Reading the interface between a minibinder and RsfS

The starting design is an 80-residue binder of three helices, modelled against the ribosomal silencing factor RsfS from a Clostridiales bacterium. Every structure and outcome here comes from prediction, not from experiment.

Target sequence: MTTKQIAKTALNAVLDRKAADIALLRVTKLTTLADYYIICTGSSNTQLRAISDAVDEALSKKYGLEPKSVEGYRSASWILQDYGSVIVHIFKDDARQFYDLERLWADAQKLDVEAFLASTDAEEEDADA

Starting binder: SEEELIKEARPEIRKLLPPTRPGGGPASYFEAVIKRHEELVEELKAEGDDSEAQKMKIALLEKDIETYKEVLEKIREFER

Co-folded model of the target and the binder:
């Protein structure tokens, strides 16, 4: 599977669980850890865990891909779910506003979620000079 | 060019940074990532390679360390 396929599968899972305010950031040129950040909001600790479970189940079922790390699942104020090239951040609203990760990565390209999901699964290289 | 150096450095760095499962929540995650980045920076500097490719790897890692320390500081403020 490609990095784009991982990101698409995770995005569909967060949408299926009705996550709010979904942001897709291309961070390839800004960090060594990942190519995409998916940032979203849940309304309760229970919904955050449900979103996390849905992402995990979708990637496991479709690609046999397990997370390298899942942090903050129990407290469910901020769940960080690391799939290597894709990292999913699931926040309660107060935590999301306070940490404001989008400000820290303000130079990242913010991608249109619907257009991204509709695009082909072929990997894109944005490092063309 | 800078973009070509970044493109070449990123996959090499990613292969050198092992995954971690610290288990202590987002704060512990960024602490582990910072530690791994700092260890890799020291290893690369010890190689004595002054090439532009090596300098780019170190610069990317150092930028990440700065960013992750900022995130960690915010986490600790929120927990108070």
């Amino acid at each position: 599977m490609t990095t784009k396929q991982i990101a698409k599968t995770a995005l569909n899972a967060v949408l299926d669980r009705k996550a709010a305010d979904i942001a897709l950031l291309r961070v390839t040129k800004l960090t060594t850890l990942a190519d995409y950040y998916i940032i979203c909001t849940g309304s309760s600790n229970t919904q955050l865990r449900a979103i996390s479970d849905a992402v995990d189940e979708a990637l496991s079922k479709k690609y046999g891909l397990e997370p390298k790390s899942v942090e903050g699942y129990r407290s469910a104020s901020w769940i960080l779910q690391d799939y290597g090239s894709v990292i999913v951040h699931i926040f309660k609203d107060d935590a999301r506003q306070f940490y404001d990760l989008e400000r820290l990565w303000a130079d990242a390209q913010k991608l249109d979620v619907e257009a991204f999901l509709a695009s082909t699964d072929a990997e894109e290289e944005d490092a063309d000079a | 060019s800078e973009e070509e150096l970044i493109k070449e450095a990123r996959p090499e760095i990613r292969k050198l940074l092992p995954p971690t499962r610290p288990g202590g929540g987002p704060a512990s995650y960024f602490e582990a990532v910072i530690k791994r980045h700092e260890e890799l920076v020291e290893e690369l500097k010890a190689e004595g390679d002054d090439s532009e490719a090596q300098k780019m790897k170190i610069a990317l890692l150092e930028k990440d360390i700065e960013t992750y320390k900022e995130v960690l500081e915010k986490i600790r403020e929120f927990e108070r």

The binder's Arg10, Arg14 and Asp64 meet a target loop running from Thr28 to Asp35. Its glycines at 23 to 25 hydrogen-bond through their backbone to the target's Glu71, while its Tyr29 and Phe30 rest on the neighbouring strands. Its third helix lies along the target's Phe98, Tyr99, Leu104 and Trp105. Each candidate is made from, and compared with, the best design so far, called the parent sequence.

True or false: do R10K, T20S and I75V strengthen binding? False; predicted binding is essentially unchanged. Lys10 keeps arginine's salt bridge to the target's Asp35 and adds hydrogen bonds to the nearby backbone. Ser20 stays peripheral, and Val75 covers the target's Trp78 and Tyr99 as isoleucine does. Similar side chains seem to do similar jobs, and the parent sequence stays.

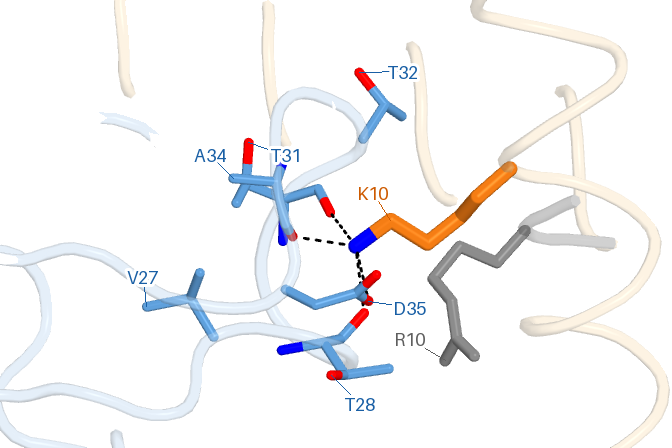
R10K beside the target's Thr28, Thr31, Ala34 and Asp35, with the old side chain gray, the new one orange and target residues blue. The close-ups each come from a single predicted structure, whose polar contacts are dashed; only those that persist from model to model count as bonds in the text.

Does a candidate with G24Y, T67E and K74V retain, exceed or fall short of the parent's binding? It is predicted to fall short, and its position on the target is uncertain. In the parent, Gly24 bonds to the target's Glu71, Thr67 rests on its Trp105 and Lys74 on its Tyr99. A bulky residue might distort the glycine loop, or a charge might suit Trp105 poorly.

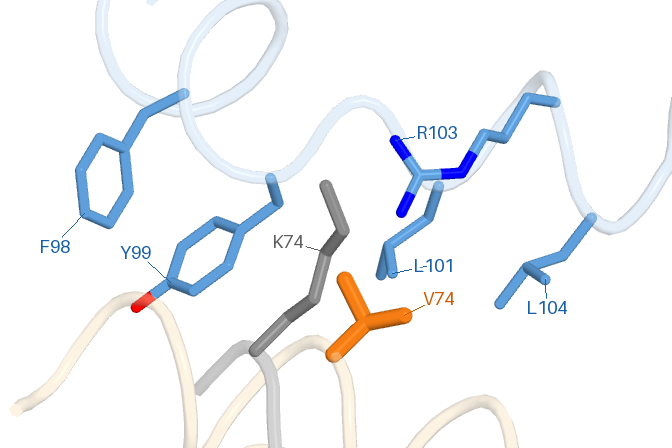
K74V near the target's Phe98, Tyr99 and Arg103.

Are E3F, F30N and L61Q likely to make the binder stickier? No, it is predicted to be less sticky, with no reliable placement. The edits remove Glu3's salt bridge to the target's Lys29 and the ring covering its Trp78 and Leu80; Leu61 only grazes the target. Small, polar asparagine is plausibly a poor substitute on that greasy patch.

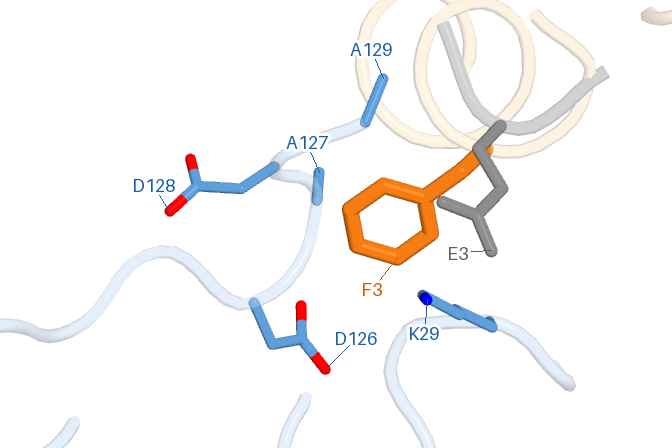
E3F near the target's Lys29, with the candidate laid onto the earlier design's pose.

Do R10Y, D64L and V71W hurt or help? They hurt predicted binding, and leave the docking in doubt. The parent's Arg10 pairs with the target's Asp35, its Asp64 hydrogen-bonds to the target's Thr32, and its Val71 fits against the target's Leu101, Leu104 and Trp105. Leucine cannot make aspartate's bonds and tryptophan may crowd valine's space, but the effects cannot be separated.

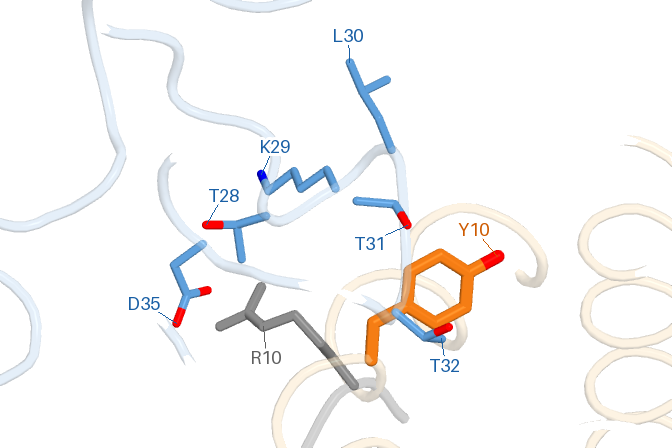
R10Y beside the target's Thr28, Thr32 and Asp35.

Would a candidate with R10L and I75M bind less well? No, about as well in the model. Leu10 gives up the salt bridge to the target's Asp35 but lies against its Thr28 and Thr32, and Met75 keeps isoleucine's partners. That salt bridge therefore looks dispensable here. The parent sequence is kept.

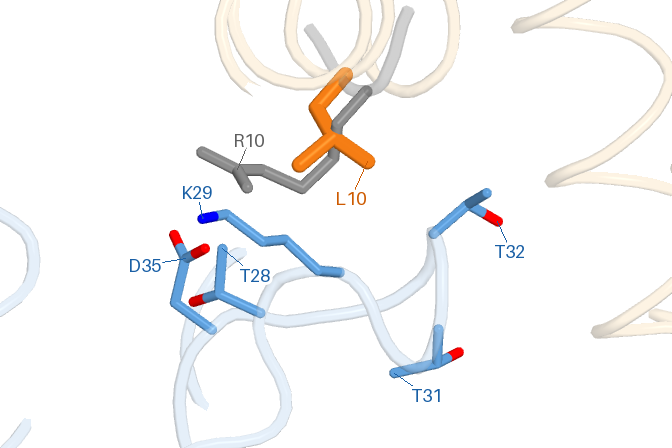
R10L beside the target's Thr28, Thr32 and Asp35.

True or false: do P19V, R21K and I75V tighten binding? False; the prediction hardly moves. Val19 loosens proline's contact with the target's Lys68, while Lys21 settles against that residue, perhaps compensating. Val75 again keeps the aromatic contacts. Nothing is carried forward.

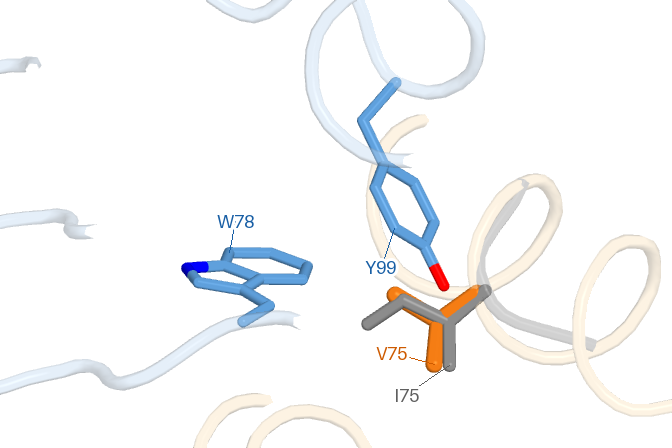
I75V with the target's Trp78 and Tyr99.

With G25Y, D64F and T67V, is the parent's binding retained, exceeded or missed? The candidate is predicted to fall short, and no dependable arrangement emerges. It alters the glycine loop at the target's Glu71, the aspartate bonded to its Thr32 and the threonine on its Trp105. Rings may be too bulky for the first two sites, and phenylalanine has no polar group to offer Thr32.

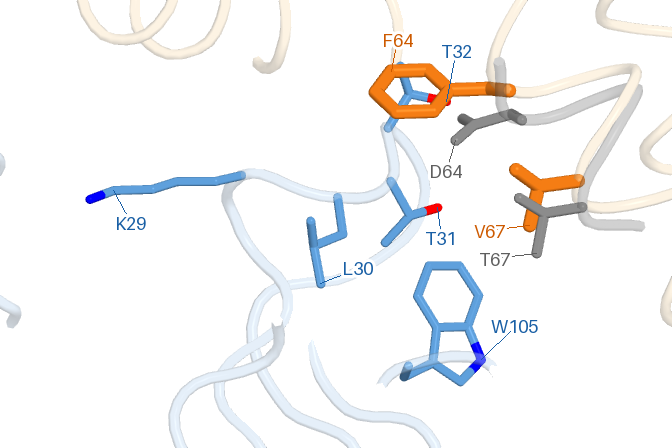
D64F and T67V near the target's Thr31, Thr32 and Trp105.

Are L17M, E77S and F78G likely to make the binder stickier? No, the prediction is about the same, so the parent stays. Met17 loses leucine's faint touch on the target's Thr32. Ser77 and Gly78 merely brush the target's Phe98, although phenylalanine had covered its Ala95, Phe98 and Tyr99. The binder's Lys74 now reaches Phe98, but the end of this helix may simply contribute little.

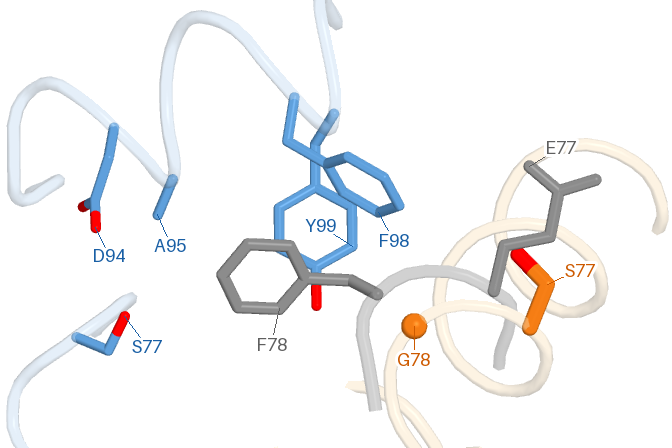
F78G and E77S near the target's Ala95, Phe98 and Tyr99.

Do T20V, H37R and I75V hurt or help? They help, with a large predicted gain. Where His37 leans on the target's Leu33, the longer Arg37 hydrogen-bonds to its Thr32. The binder's Arg10 also gains bonds to the backbone of that loop, and its Lys63 meets the target's Leu30. Val20 remains marginal and Val75 keeps the same partners, so H37R is the likeliest contributor, although it is not tested alone. This candidate becomes the parent sequence.

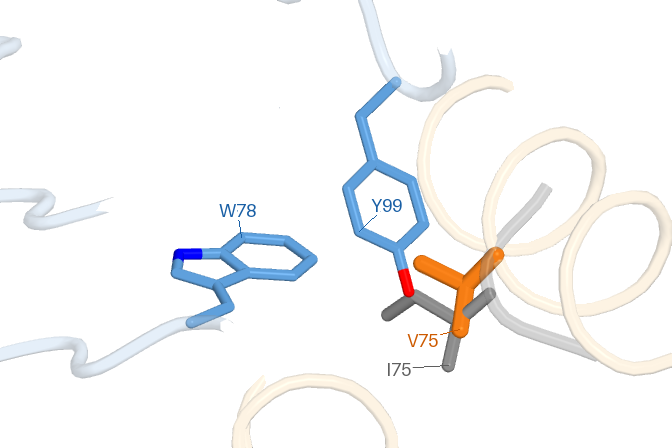
I75V against the target's Trp78 and Tyr99.

Would adding K7R, K45R and A53L weaken binding? No, binding is predicted to improve, and all three are carried forward. None of these positions holds a steady contact with the target, before or after. Elsewhere, Lys74 regains the target's Tyr99 and Arg21 loses a bond to the backbone of its Pro67. The contacts do not explain the gain.

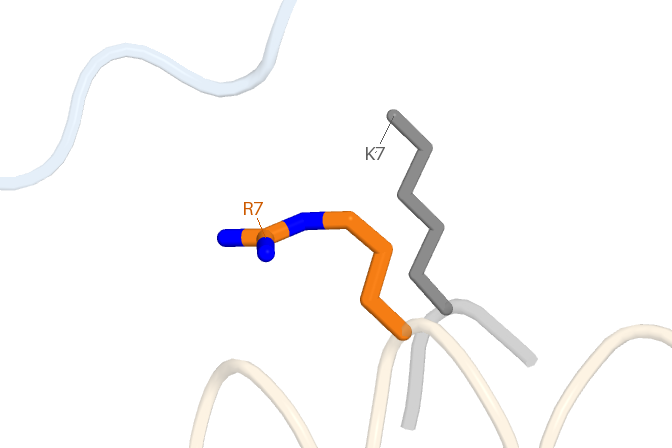
K7R, with no target residue close enough to be drawn.

True or false: do R21F, V33T and E77M strengthen binding? False; predicted binding gets much weaker. Phe21 lies on the target's Ser69 and Glu71 but cannot make arginine's bond to the backbone of its Lys68. Thr33 loses valine's contact with the target's Leu33, and Met77 slips away from its Phe98. The binder's Tyr68 also loses a bond to the target's Tyr37. Putting a hydroxyl beside Leu33 may be part of the cost.

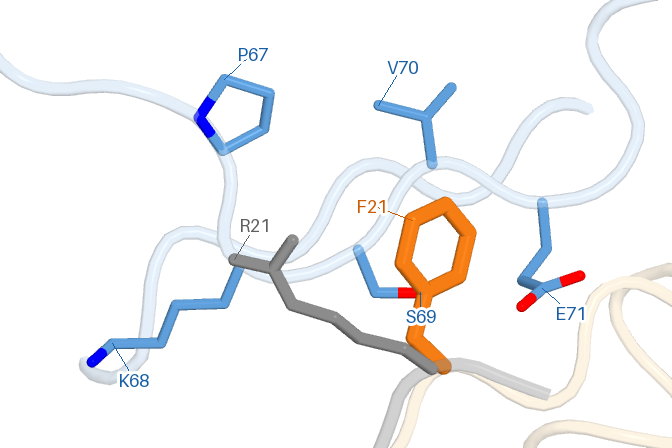
R21F beside the target's Lys68, Ser69 and Glu71.

Does a candidate with P11S and E70R retain, exceed or fall short of the parent's binding? It exceeds it in the prediction, and becomes the parent sequence. Position 11 makes no lasting target contact, and Arg70 rests on the target's Leu104 just as glutamate does. Serine might relax the first helix, or the reversed charge might help, but no new contact accounts for the result.

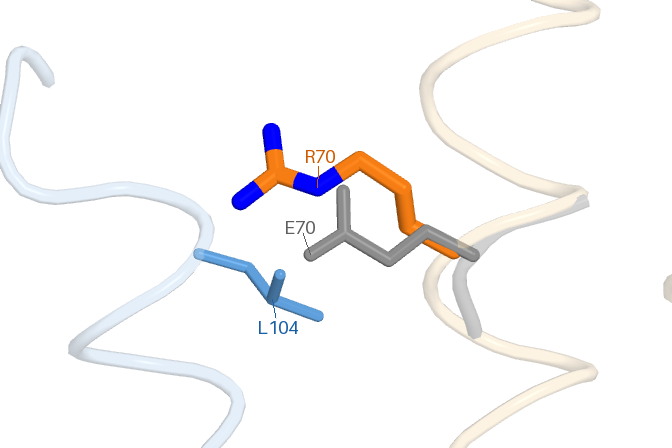
E70R beside the target's Leu104.

Are P26K and F78L likely to make the binder stickier? No, predicted binding stays level and the parent is kept. Lys26 trades proline's contact with the target's Glu71 for a hydrogen bond to the backbone of its Trp78. Leu78 keeps the target's Phe98 and Tyr99 while releasing its Asp94 and Ala95. Again, position 78 seems able to manage without a ring.

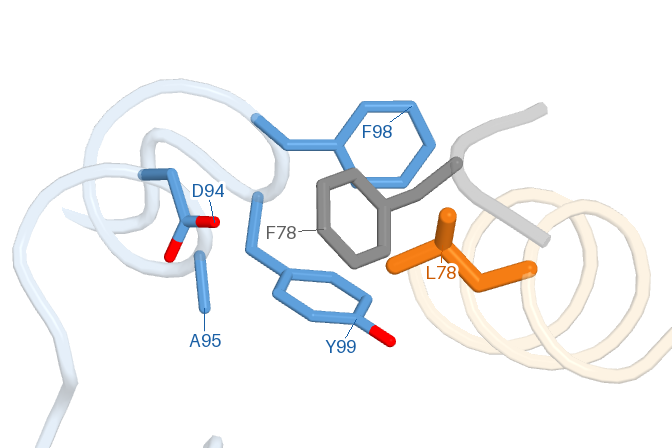
F78L near the target's Asp94, Ala95, Phe98 and Tyr99.

Do R14K, Y29E and Y68E hurt or help? They hurt predicted binding badly, and the complex cannot be placed with confidence. In the parent, Arg14 bonds to the target's loop backbone, Tyr29 covers its Leu80 and bonds to its Asp82, and Tyr68 covers its Leu33 and Trp105 while bonding to its Thr31 and Tyr37. Glutamates remove both rings, and the one at 29 would probably be repelled by the target's Glu71 and Asp82.

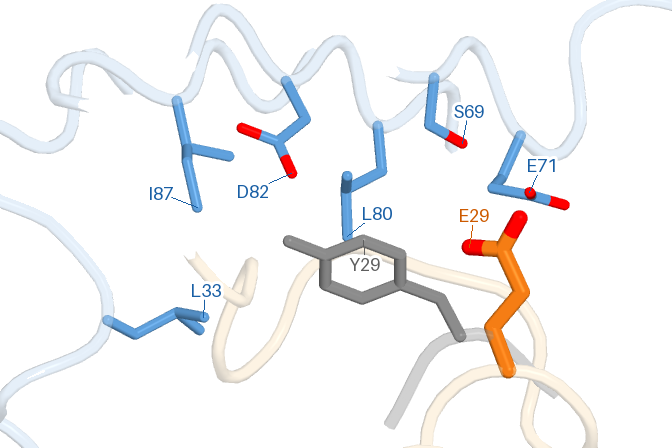
Y29E near the target's Glu71, Leu80 and Asp82, with the candidate laid onto the earlier design's pose.

Would a candidate with I6L, D64Q and F78Y bind less well? Yes, far less well by prediction. Position 6 has no stable contact either way. Gln64 only skims the target's Thr31 and Thr32, losing aspartate's hydrogen bonds, and Tyr78 keeps only the target's Phe98. Since position 78 tolerates other losses of contact, D64Q is the stronger suspect.

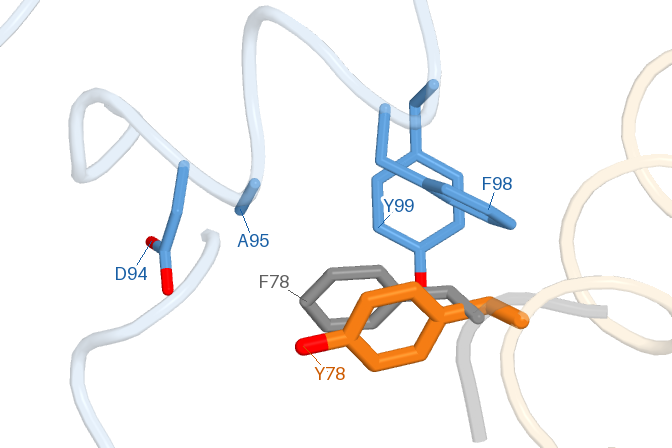
F78Y near the target's Ala95, Phe98 and Tyr99.

True or false: do R14Y, P19S and T67M improve binding? False; the model gives weaker binding. Tyr14 abandons arginine's hydrogen bonds to the backbone of the target's Thr32 and Leu33. Ser19 keeps the target's Lys68, and Met67 adds its Leu30 to the existing Trp105 contact. The extra packing apparently fails to repay the lost bonds.

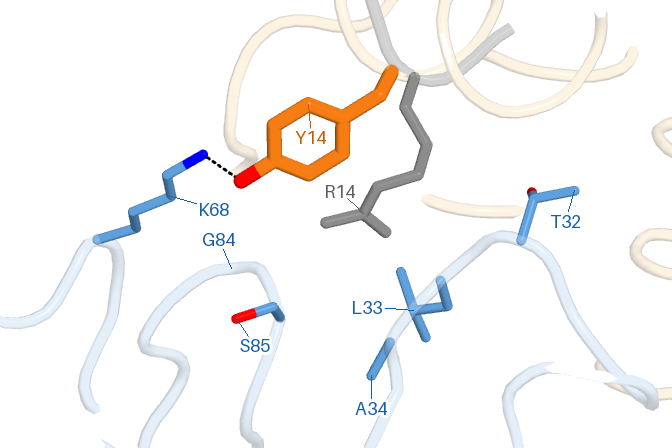
R14Y near the target's Thr32, Leu33 and Ala34.

With D64S and K74M, does binding hold, rise or fall? It is predicted to fall far short. Met74 lies more closely on the target's Tyr99 and Asp100 than lysine does, but Ser64 loses aspartate's bonds to the target's Thr31 and Thr32. The binder's Arg10 and Ile13 also lose contact with Thr32. Serine is probably too short, and the pattern suggests that Asp64 anchors its neighbours on this loop.

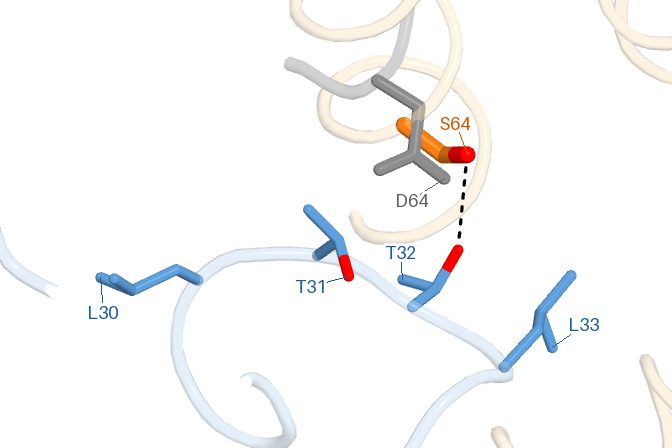
D64S beside the target's Thr31 and Thr32.

Are R10F, E77K and F78V likely to make the binder stickier? No, it is expected to be much less sticky. Phe10 rests on the target's loop but forfeits arginine's backbone hydrogen bonds and its salt bridge to Asp35, which the binder's Arg14 takes over. Lys77 leaves the target's Phe98, and Val78 touches only that residue. Leucine is tolerated at 10 in the starting design, so ring bulk, or the bonds Arg10 has since gained, may matter more than charge alone.

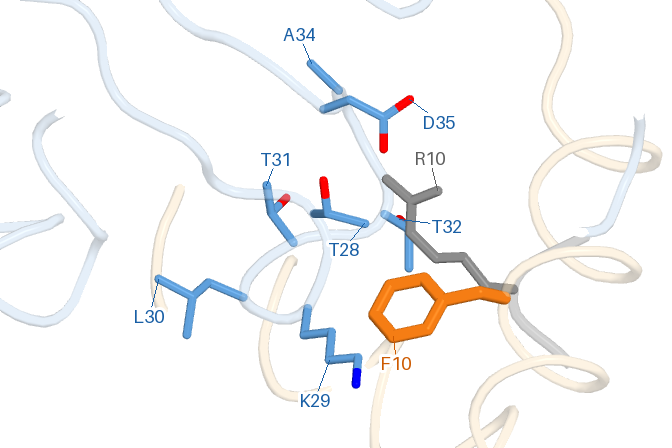
R10F beside the target's Thr28, Lys29, Thr31, Thr32 and Asp35.

The best design is the candidate that adds P11S and E70R to the earlier T20V, H37R, I75V, K7R, K45R and A53L. It is predicted to bind far better than the starting design, with a confidently modelled interface.

Final binder: SEEELIREARSEIRKLLPPVRPGGGPASYFEAVIKRREELVEELRAEGDDSELQKMKIALLEKDIETYKRVLEKVREFER

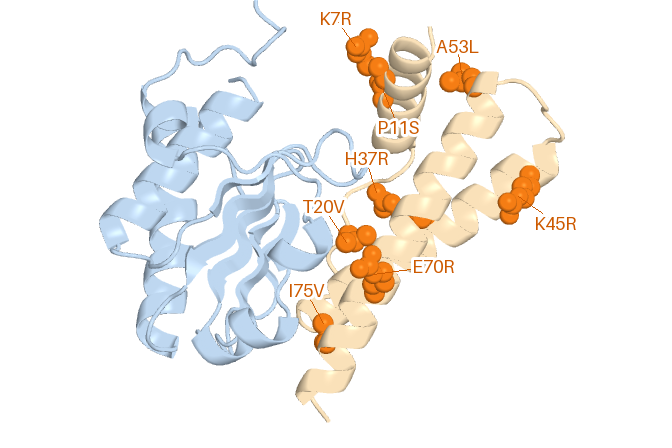
The whole final complex, with the target pale blue, the binder pale orange and side chains that differ from the start as orange spheres.

The predictions favor a binder that surrounds the target's Thr28 to Asp35 loop with hydrogen-bonding side chains: arginines at 10, 14 and 37, aspartate at 64 and tyrosine at 68. Asp64 has the most consistent support, since every candidate replacing it fares worse, though always alongside other edits. On the target's strands, the favored designs keep the glycine loop against Glu71, Tyr29 bonded to Asp82, and Phe30 over Trp78 and Leu80. Modest hydrophobic side chains at binder positions 33, 71 and 75 suit the target's Leu33, Leu101, Leu104, Trp78 and Tyr99.

Binder positions 19, 20, 26 and 75 accept some variety, as does 78, although tyrosine and valine there appear only in much weaker predictions. The predictions discourage aromatic rings at 10, 14 and 64 or in the glycine loop, acids in place of the interface tyrosines, and polar replacements at 30 and 33. These are inferences from grouped edits, and some of the predicted gain comes from positions that make no steady contact with the target.